Minibinder design against a Haloglomus N-acetyltransferase

The target is an N-acetyltransferase from Haloglomus, or possibly one domain of it.

Target sequence: MPGPVFLETERLELRTVEEEDADLVQEGRMNPEIRRYITSFRAPRSHAAVAEEVPADDGVHLFVVPRAGEHGGRSVGRAALDHVDETDGWANISFWLFPEAQGSGYATEAAAHLVAFGFRERGLRRITANAVAPNEGSIAVLGRLGFTHEGTQREKTMVDGEYVDLELYGLLRREWPGVDAVLDID

The site lies mostly near the target's C-terminus, from Arg173 to Asp186, where nonpolar Pro177, Ala181, Val182 and Ile185 sit among acidic residues. It also takes in Arg120 and the loop and strand around Gly146 and Thr148.

Starting binder sequence: SKEEWYRRLYAAAREAAEERDDLDEDEKEEKVEAFAKLVMRIVPDLDDERFDRYLEKNGKHFLKWLEDN

Here is the predicted structure of the unmutated complex.
Amino acid sequence: MPGPVFLETERLELRTVEEEDADLVQEGRMNPEIRRYITSFRAPRSHAAVAEEVPADDGVHLFVVPRAGEHGGRSVGRAALDHVDETDGWANISFWLFPEAQGSGYATEAAAHLVAFGFRERGLRRITANAVAPNEGSIAVLGRLGFTHEGTQREKTMVDGEYVDLELYGLLRREWPGVDAVLDID
Amino acid sequence: SKEEWYRRLYAAAREAAEERDDLDEDEKEEKVEAFAKLVMRIVPDLDDERFDRYLEKNGKHFLKWLEDN
Repeated sequence: MPGPVFLETERLELRTVEEEDADLVQEGRMNPEIRRYITSFRAPRSHAAVAEEVPADDGVHLFVVPRAGEHGGRSVGRAALDHVDETDGWANISFWLFPEAQGSGYATEAAAHLVAFGFRERGLRRITANAVAPNEGSIAVLGRLGFTHEGTQREKTMVDGEYVDLELYGLLRREWPGVDAVLDID
Repeated sequence: SKEEWYRRLYAAAREAAEERDDLDEDEKEEKVEAFAKLVMRIVPDLDDERFDRYLEKNGKHFLKWLEDN
């Protein structure tokens, strides 16, 4: 079961990843539709190896838990700030949802609040993200959050037997219009 | 048009800026322009109806944004 609520949104609780949650973490890593676009998930990990890495103390790692509806009370995905550089004040954001929970704006809602947290409470000046080119859903989320496309790493990775580009994005604190400005568009 | 949307976002934020006695006119203009440009980066896929609904809240969003900027 996910840990205590760390951030709240209109429809979501963003909950900590606890030592007991190794099975839930493994479930995301084992899902073929999720690892299709997250190449670091393609190296199989034993349950014991996952358990040794949970909880991750570097960065912010949260389960996405809707309060109500079909998925109410259950984790439908993850959102994280990782690769934190405290000297230069930047971090990377990542997020994914199980396919059955996609399409309701949950990723945008979770990521917007995590971006706001990163800027306001972690003192970040810059947040980065990346997505493989075929991952149109994540690219759309980044666009809605106001991220700027900063470059393309050509044929960086393989998806469905084809080498594809990795798209690179950044967002500066001074470019952030705020959670409400972003989410009221939806 | 995108130019018309920018002008309407600007006008809504400028009206809200009049509530801020702590800002001089140059600061109001600078902040309003900055915010309107930020919002234009996130609204381009809206249709006119959705933009009109969004616009009703732009002043409130601007004042909230000013708390950190």

This 69-residue minibinder meets the site mainly through helices 2 and 3. Residues numbered 120 or higher belong to the target, and the others named here belong to the binder. Every structure and every judgement about binding below comes from computation, not from experiment. Each mutant is made from, and compared with, the best design so far, called the parent sequence.

1. R41S shortens the binder's Arg41, in helix 2, which hydrogen-bonds to the target's Thr148 and the backbone of Gly146. The mutant ranks far lower. It cannot be placed reliably on the target, so its contacts are unknown, but serine is probably too short to reach the arginine's partners.

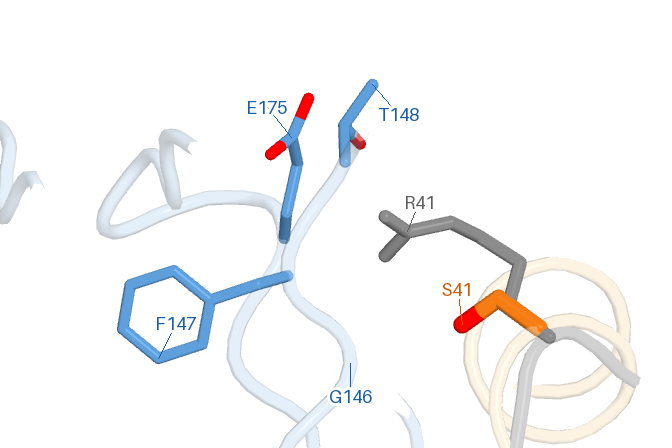
R41S, with the old side chain in gray, the new one in orange, and target residues Gly146, Phe147, Thr148 and Glu175 in blue. Dashes in these pictures mark polar contacts in a single prediction; the text goes by what most predictions agree on, which may be fewer bonds.

2. K57Y puts an aromatic ring in place of Lys57, which rests against the target's Asp184 from helix 3. The edit is predicted to weaken binding greatly, and no dependable bound arrangement emerges. A flexible, positive side chain plausibly suits this acidic edge better than a bulky ring.

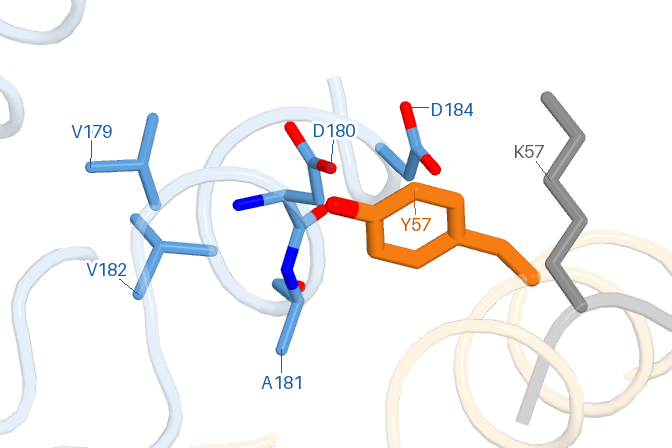
K57Y overlaid on the parent's pose, near target residues Asp180, Ala181 and Asp184.

3. R41G removes the side chain that reaches the target's Gly146 and Thr148. This mutant scores below the parent sequence. Gly41 makes no lasting contact, although the binder's Ile42 gains one with Ala181. The missing hydrogen bonds are the likely cost, and glycine may also loosen the helix.

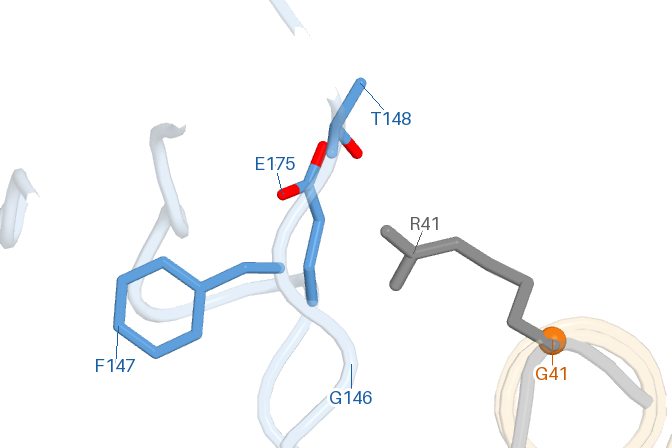
R41G beside target residues Gly146, Thr148 and Glu175.

4. H61N changes His61 in helix 3, which lies against the target's Asp180, Ala181 and Asp184 and hydrogen-bonds to Asp184. The modelled interaction gets stronger, and the edit joins the parent sequence. Asn61 keeps the hydrogen bond and still touches Asp180 and Ala181, while the binder's Ile42 gains packing with Ala181 and its Lys64 with Asp180. The smaller amide may let its neighbours settle closer to the target.

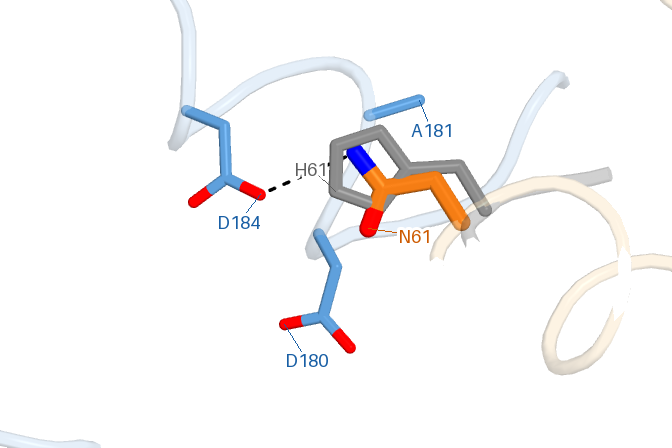
H61N with target residues Asp180, Ala181 and Asp184.

5. Y54R replaces Tyr54 in helix 3, which covers the target's Ala181, Asp184 and Ile185 and hydrogen-bonds to the Ala181 backbone. The result ranks lower. Arg54 touches only Ile185, the binder's Ile42 leaves Ala181, and its Arg50 and Arg53 lose polar links to Asp186. The broad ring seems to fit this patch better than a flexible, charged chain.

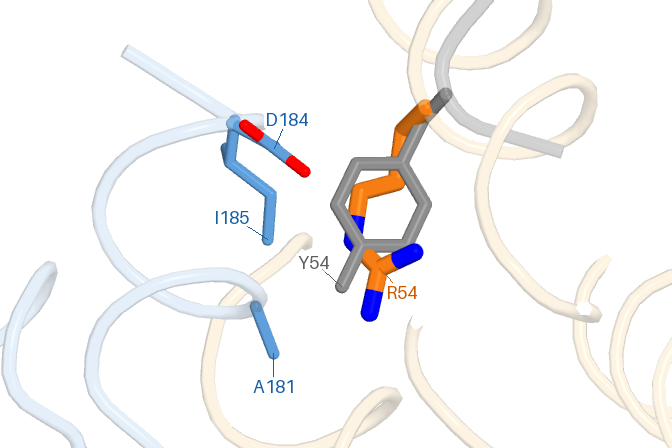
Y54R with target residues Ala181, Asp184 and Ile185.

6. L38A trims Leu38, a helix 2 residue touching the target's Glu175 and Pro177. The mutant scores far above the parent sequence and replaces it, carrying H61N + L38A. Ala38 touches the same residues, and the binder's Ile42 now reaches Pro177, although Tyr54 gives up its hydrogen bond to Ala181. A methyl group probably lets helix 2 sit more snugly against the proline loop.

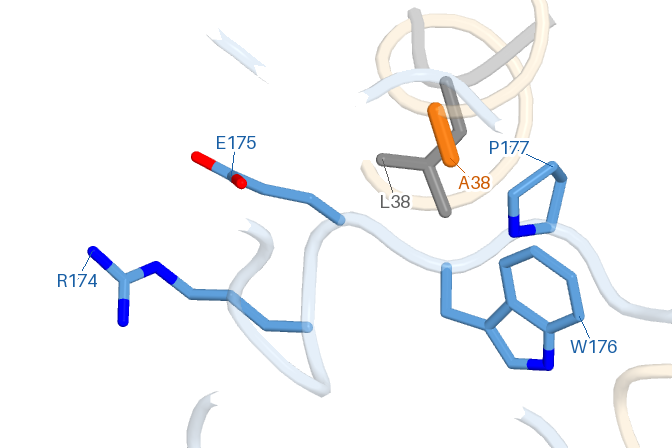
L38A against the target stretch from Arg174 to Pro177.

7. A38M puts a long, flexible side chain where the binder's alanine meets Glu175 and Pro177. The modelled interaction gets much weaker. Met38 keeps those partners and adds the target's Arg174, but Ile42 loses Pro177. The added bulk appears to prop the helix away from the loop, which the extra contact does not make up for.

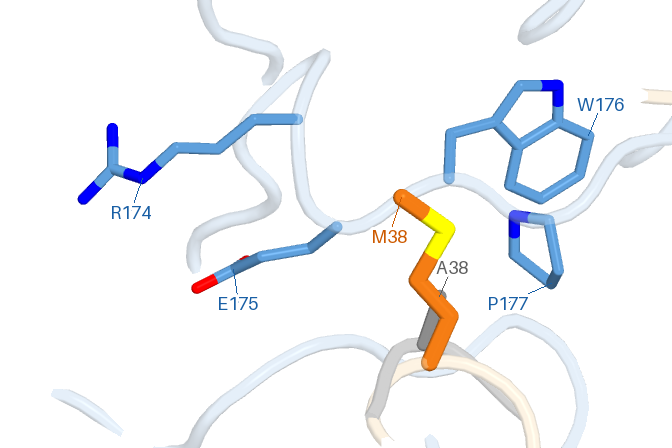
A38M with target residues Arg174, Glu175, Trp176 and Pro177.

8. W65F changes Trp65 in helix 3, which lies on the target's Pro177 and hydrogen-bonds to the backbone of Trp176. The edit is predicted to be very harmful. Phe65 still meets Pro177 but has no donor for that bond, the likely cause of the drop. Elsewhere in the binder, Ile42 loses Pro177 and Tyr54 regains its bond to Ala181.

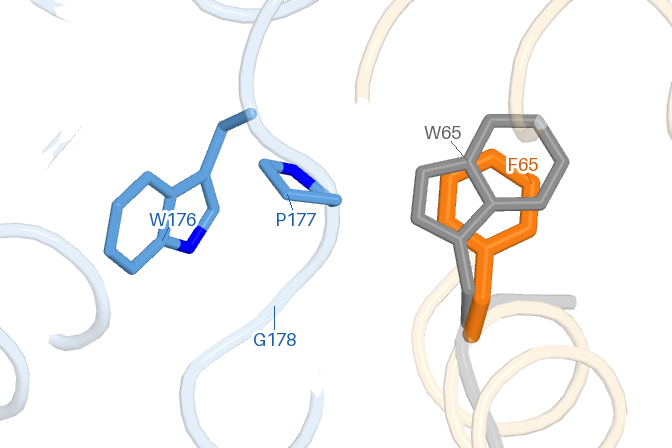
W65F beside target residues Trp176, Pro177 and Gly178.

9. K60H alters Lys60, a helix 3 residue that only grazes the target's Asp184. The mutant ranks far lower. His60 has no stable partner on the target. The binder's Phe35 loses Pro177 and its Leu46 loses Ile185, while Pro44 picks up Ile185 and Tyr54 bonds to the Ala181 backbone. The old contact hardly explains so large an effect, though losing a positive charge near an acidic surface may contribute.

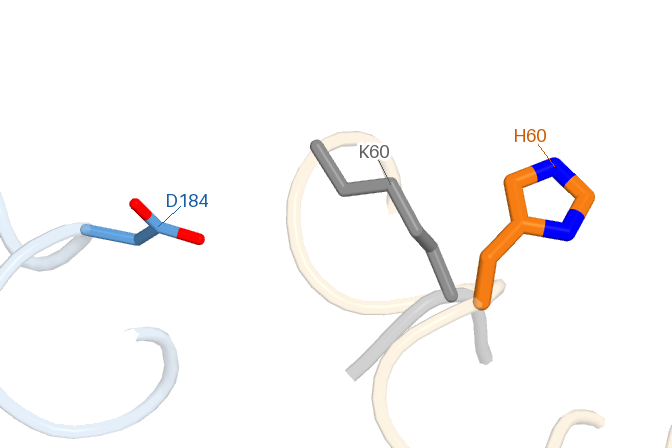
K60H near target residue Asp184.

10. F35L exchanges the ring of Phe35, which sits against the target's Pro177 from helix 2, for a branched chain. Predicted binding weakens sharply. Leu35 makes no persistent contact, and the binder's Ile42 also loses Pro177. In helix 3, Tyr54 trades packing on Ala181 for a hydrogen bond, Lys57 trades packing on Asp184 for a salt bridge, and Trp65 touches Asp180. Leucine probably lacks the reach to help enclose the proline.

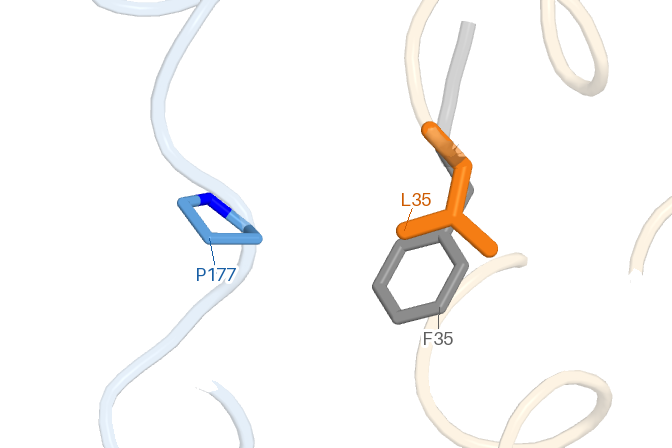
F35L near target residue Pro177.

11. A38F places a large ring at the binder's Ala38, next to the target's Glu175 and Pro177. It scores far below the parent sequence, and the model finds no convincing way to dock it. Together with the leucine and methionine results, this suggests that the position has little room to spare.

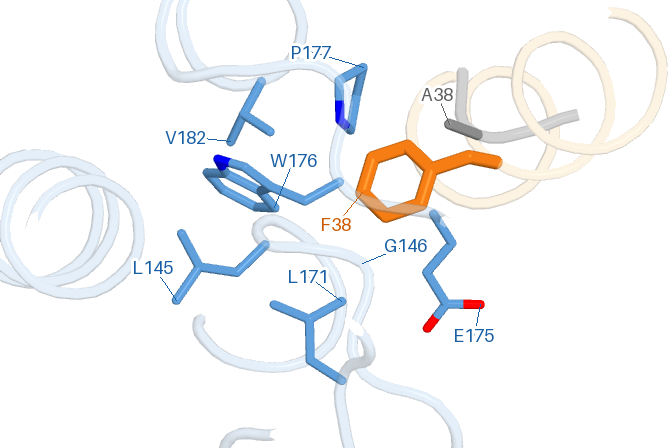
A38F among target residues including Leu145, Glu175, Trp176 and Pro177.

12. I42D introduces a charge at Ile42 in helix 2, which nestles among the target's Pro177, Ala181, Val182 and Ile185. The edit is predicted to do severe harm, and the binder's placement becomes uncertain. Aspartate would give up hydrophobic packing and bury a carboxylate in a nonpolar patch, which probably accounts for the result.

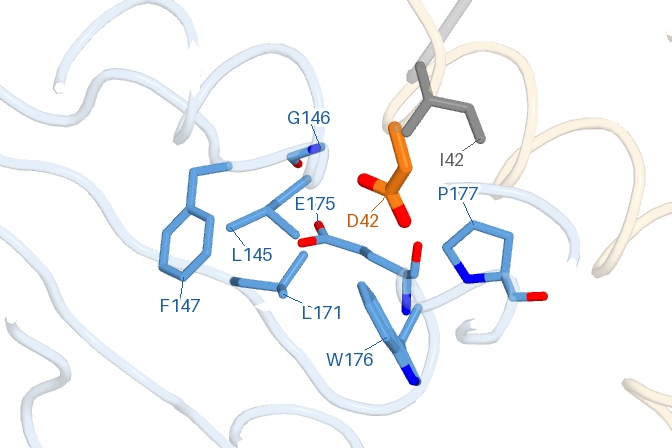
I42D overlaid on the parent's pose, with target residues including Leu145, Phe147, Trp176 and Pro177.

13. R41E reverses the charge of the binder's Arg41, which in the current parent sequence forms a salt bridge with Glu175 as well as hydrogen bonds to Gly146 and Thr148. The modelled interaction becomes far weaker. Glu41 merely brushes the target's Gly143 and Gly146. As with serine and glycine, the loss of arginine's polar contacts is the likely cause, and repulsion from Glu175 may add to it.

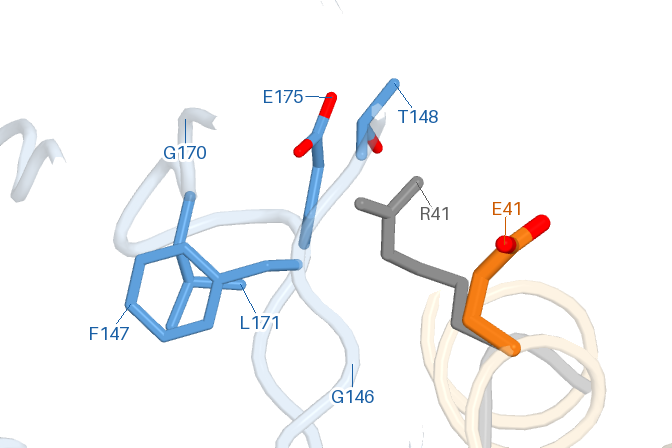
R41E with target residues including Gly146, Thr148 and Glu175.

14. Y54I substitutes an aliphatic side chain for the binder's Tyr54, which spans the target's Ala181, Asp184 and Ile185. This mutant ranks much lower. Ile54 keeps Asp184 and Ile185 but misses Ala181, while the binder's Lys57 gains a salt bridge to Asp184. Arginine misses Ala181 too, so the ring's coverage seems to matter more than hydrophobicity alone.

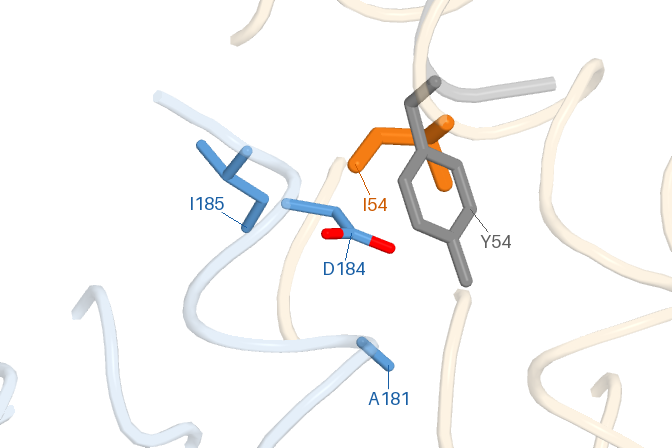
Y54I beside target residues Ala181, Asp184 and Ile185.

15. R50M removes the charge of Arg50 in helix 3, which makes only glancing contact with the target's Ile185 and Asp186. The edit is predicted to weaken binding. Met50 lies against Asp186, and the binder's Asp68 gains a backbone hydrogen bond to Arg173. These gains do not explain the decline, which may reflect lost attraction to the acidic C-terminus.

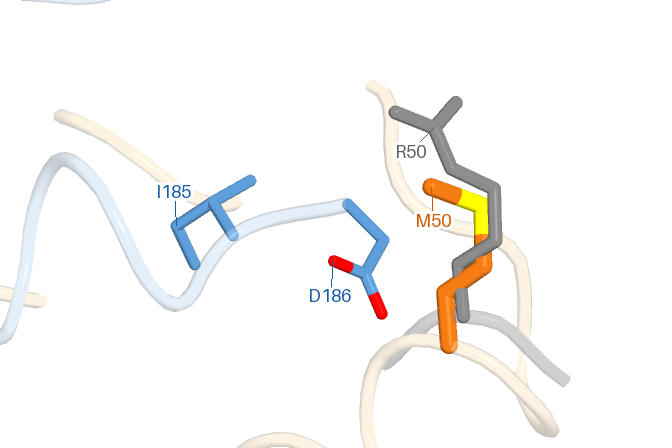
R50M near target residues Ile185 and Asp186.

16. W65Y puts a phenol in place of the binder's Trp65 indole, which contacts the target's Pro177 and bonds to the Trp176 backbone. The mutant scores below the parent sequence. Tyr65 keeps the proline contact without the bond. In the binder, Ile42 loses Pro177, while Phe35 gains packing and Tyr54 a hydrogen bond with Ala181. Like phenylalanine, tyrosine apparently cannot reproduce the indole's shape and well-placed donor.

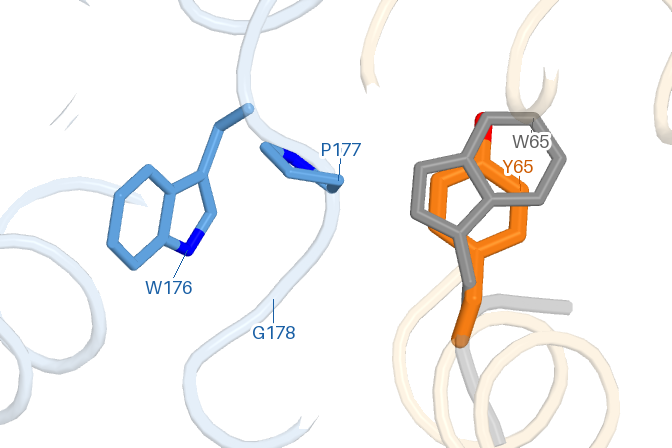
W65Y with target residues Trp176, Pro177 and Gly178.

The best design overall is H61N + L38A. It ranks far higher than the starting binder, and its interface is predicted with confidence.

Final sequence: SKEEWYRRLYAAAREAAEERDDLDEDEKEEKVEAFAKAVMRIVPDLDDERFDRYLEKNGKNFLKWLEDN

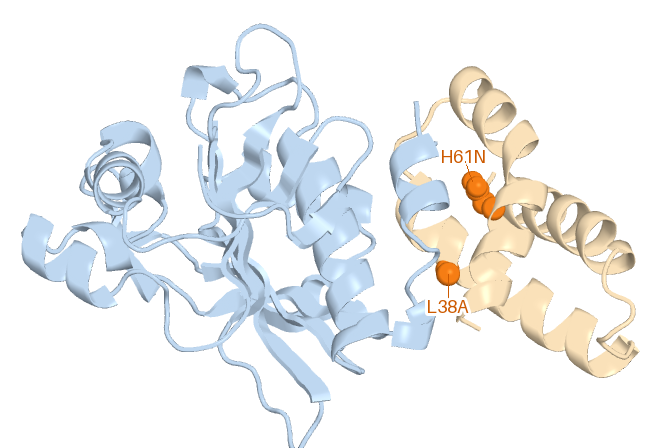
The final complex, with the target in pale blue, the binder in pale orange, and the side chains changed by H61N + L38A as orange spheres.

The predictions favor a binder that fits closely around the target's Pro177 and covers the nonpolar patch of Ala181, Val182 and Ile185. On the binder, that means a small alanine at 38, an aromatic Phe35, a hydrophobic Ile42, the broad ring of Tyr54, and Trp65 with its hydrogen bond to the target's backbone. Around this core, they favor Arg41 reaching the target's Gly146, Thr148 and Glu175, a compact asparagine at 61 bonding to Asp184, and positive side chains at 50, 57 and 60 near the target's acidic end. They argue against bulk at 38, a negative charge at 42, short or acidic residues at 41, smaller side chains at 35 or 65, and giving up the ring at 54.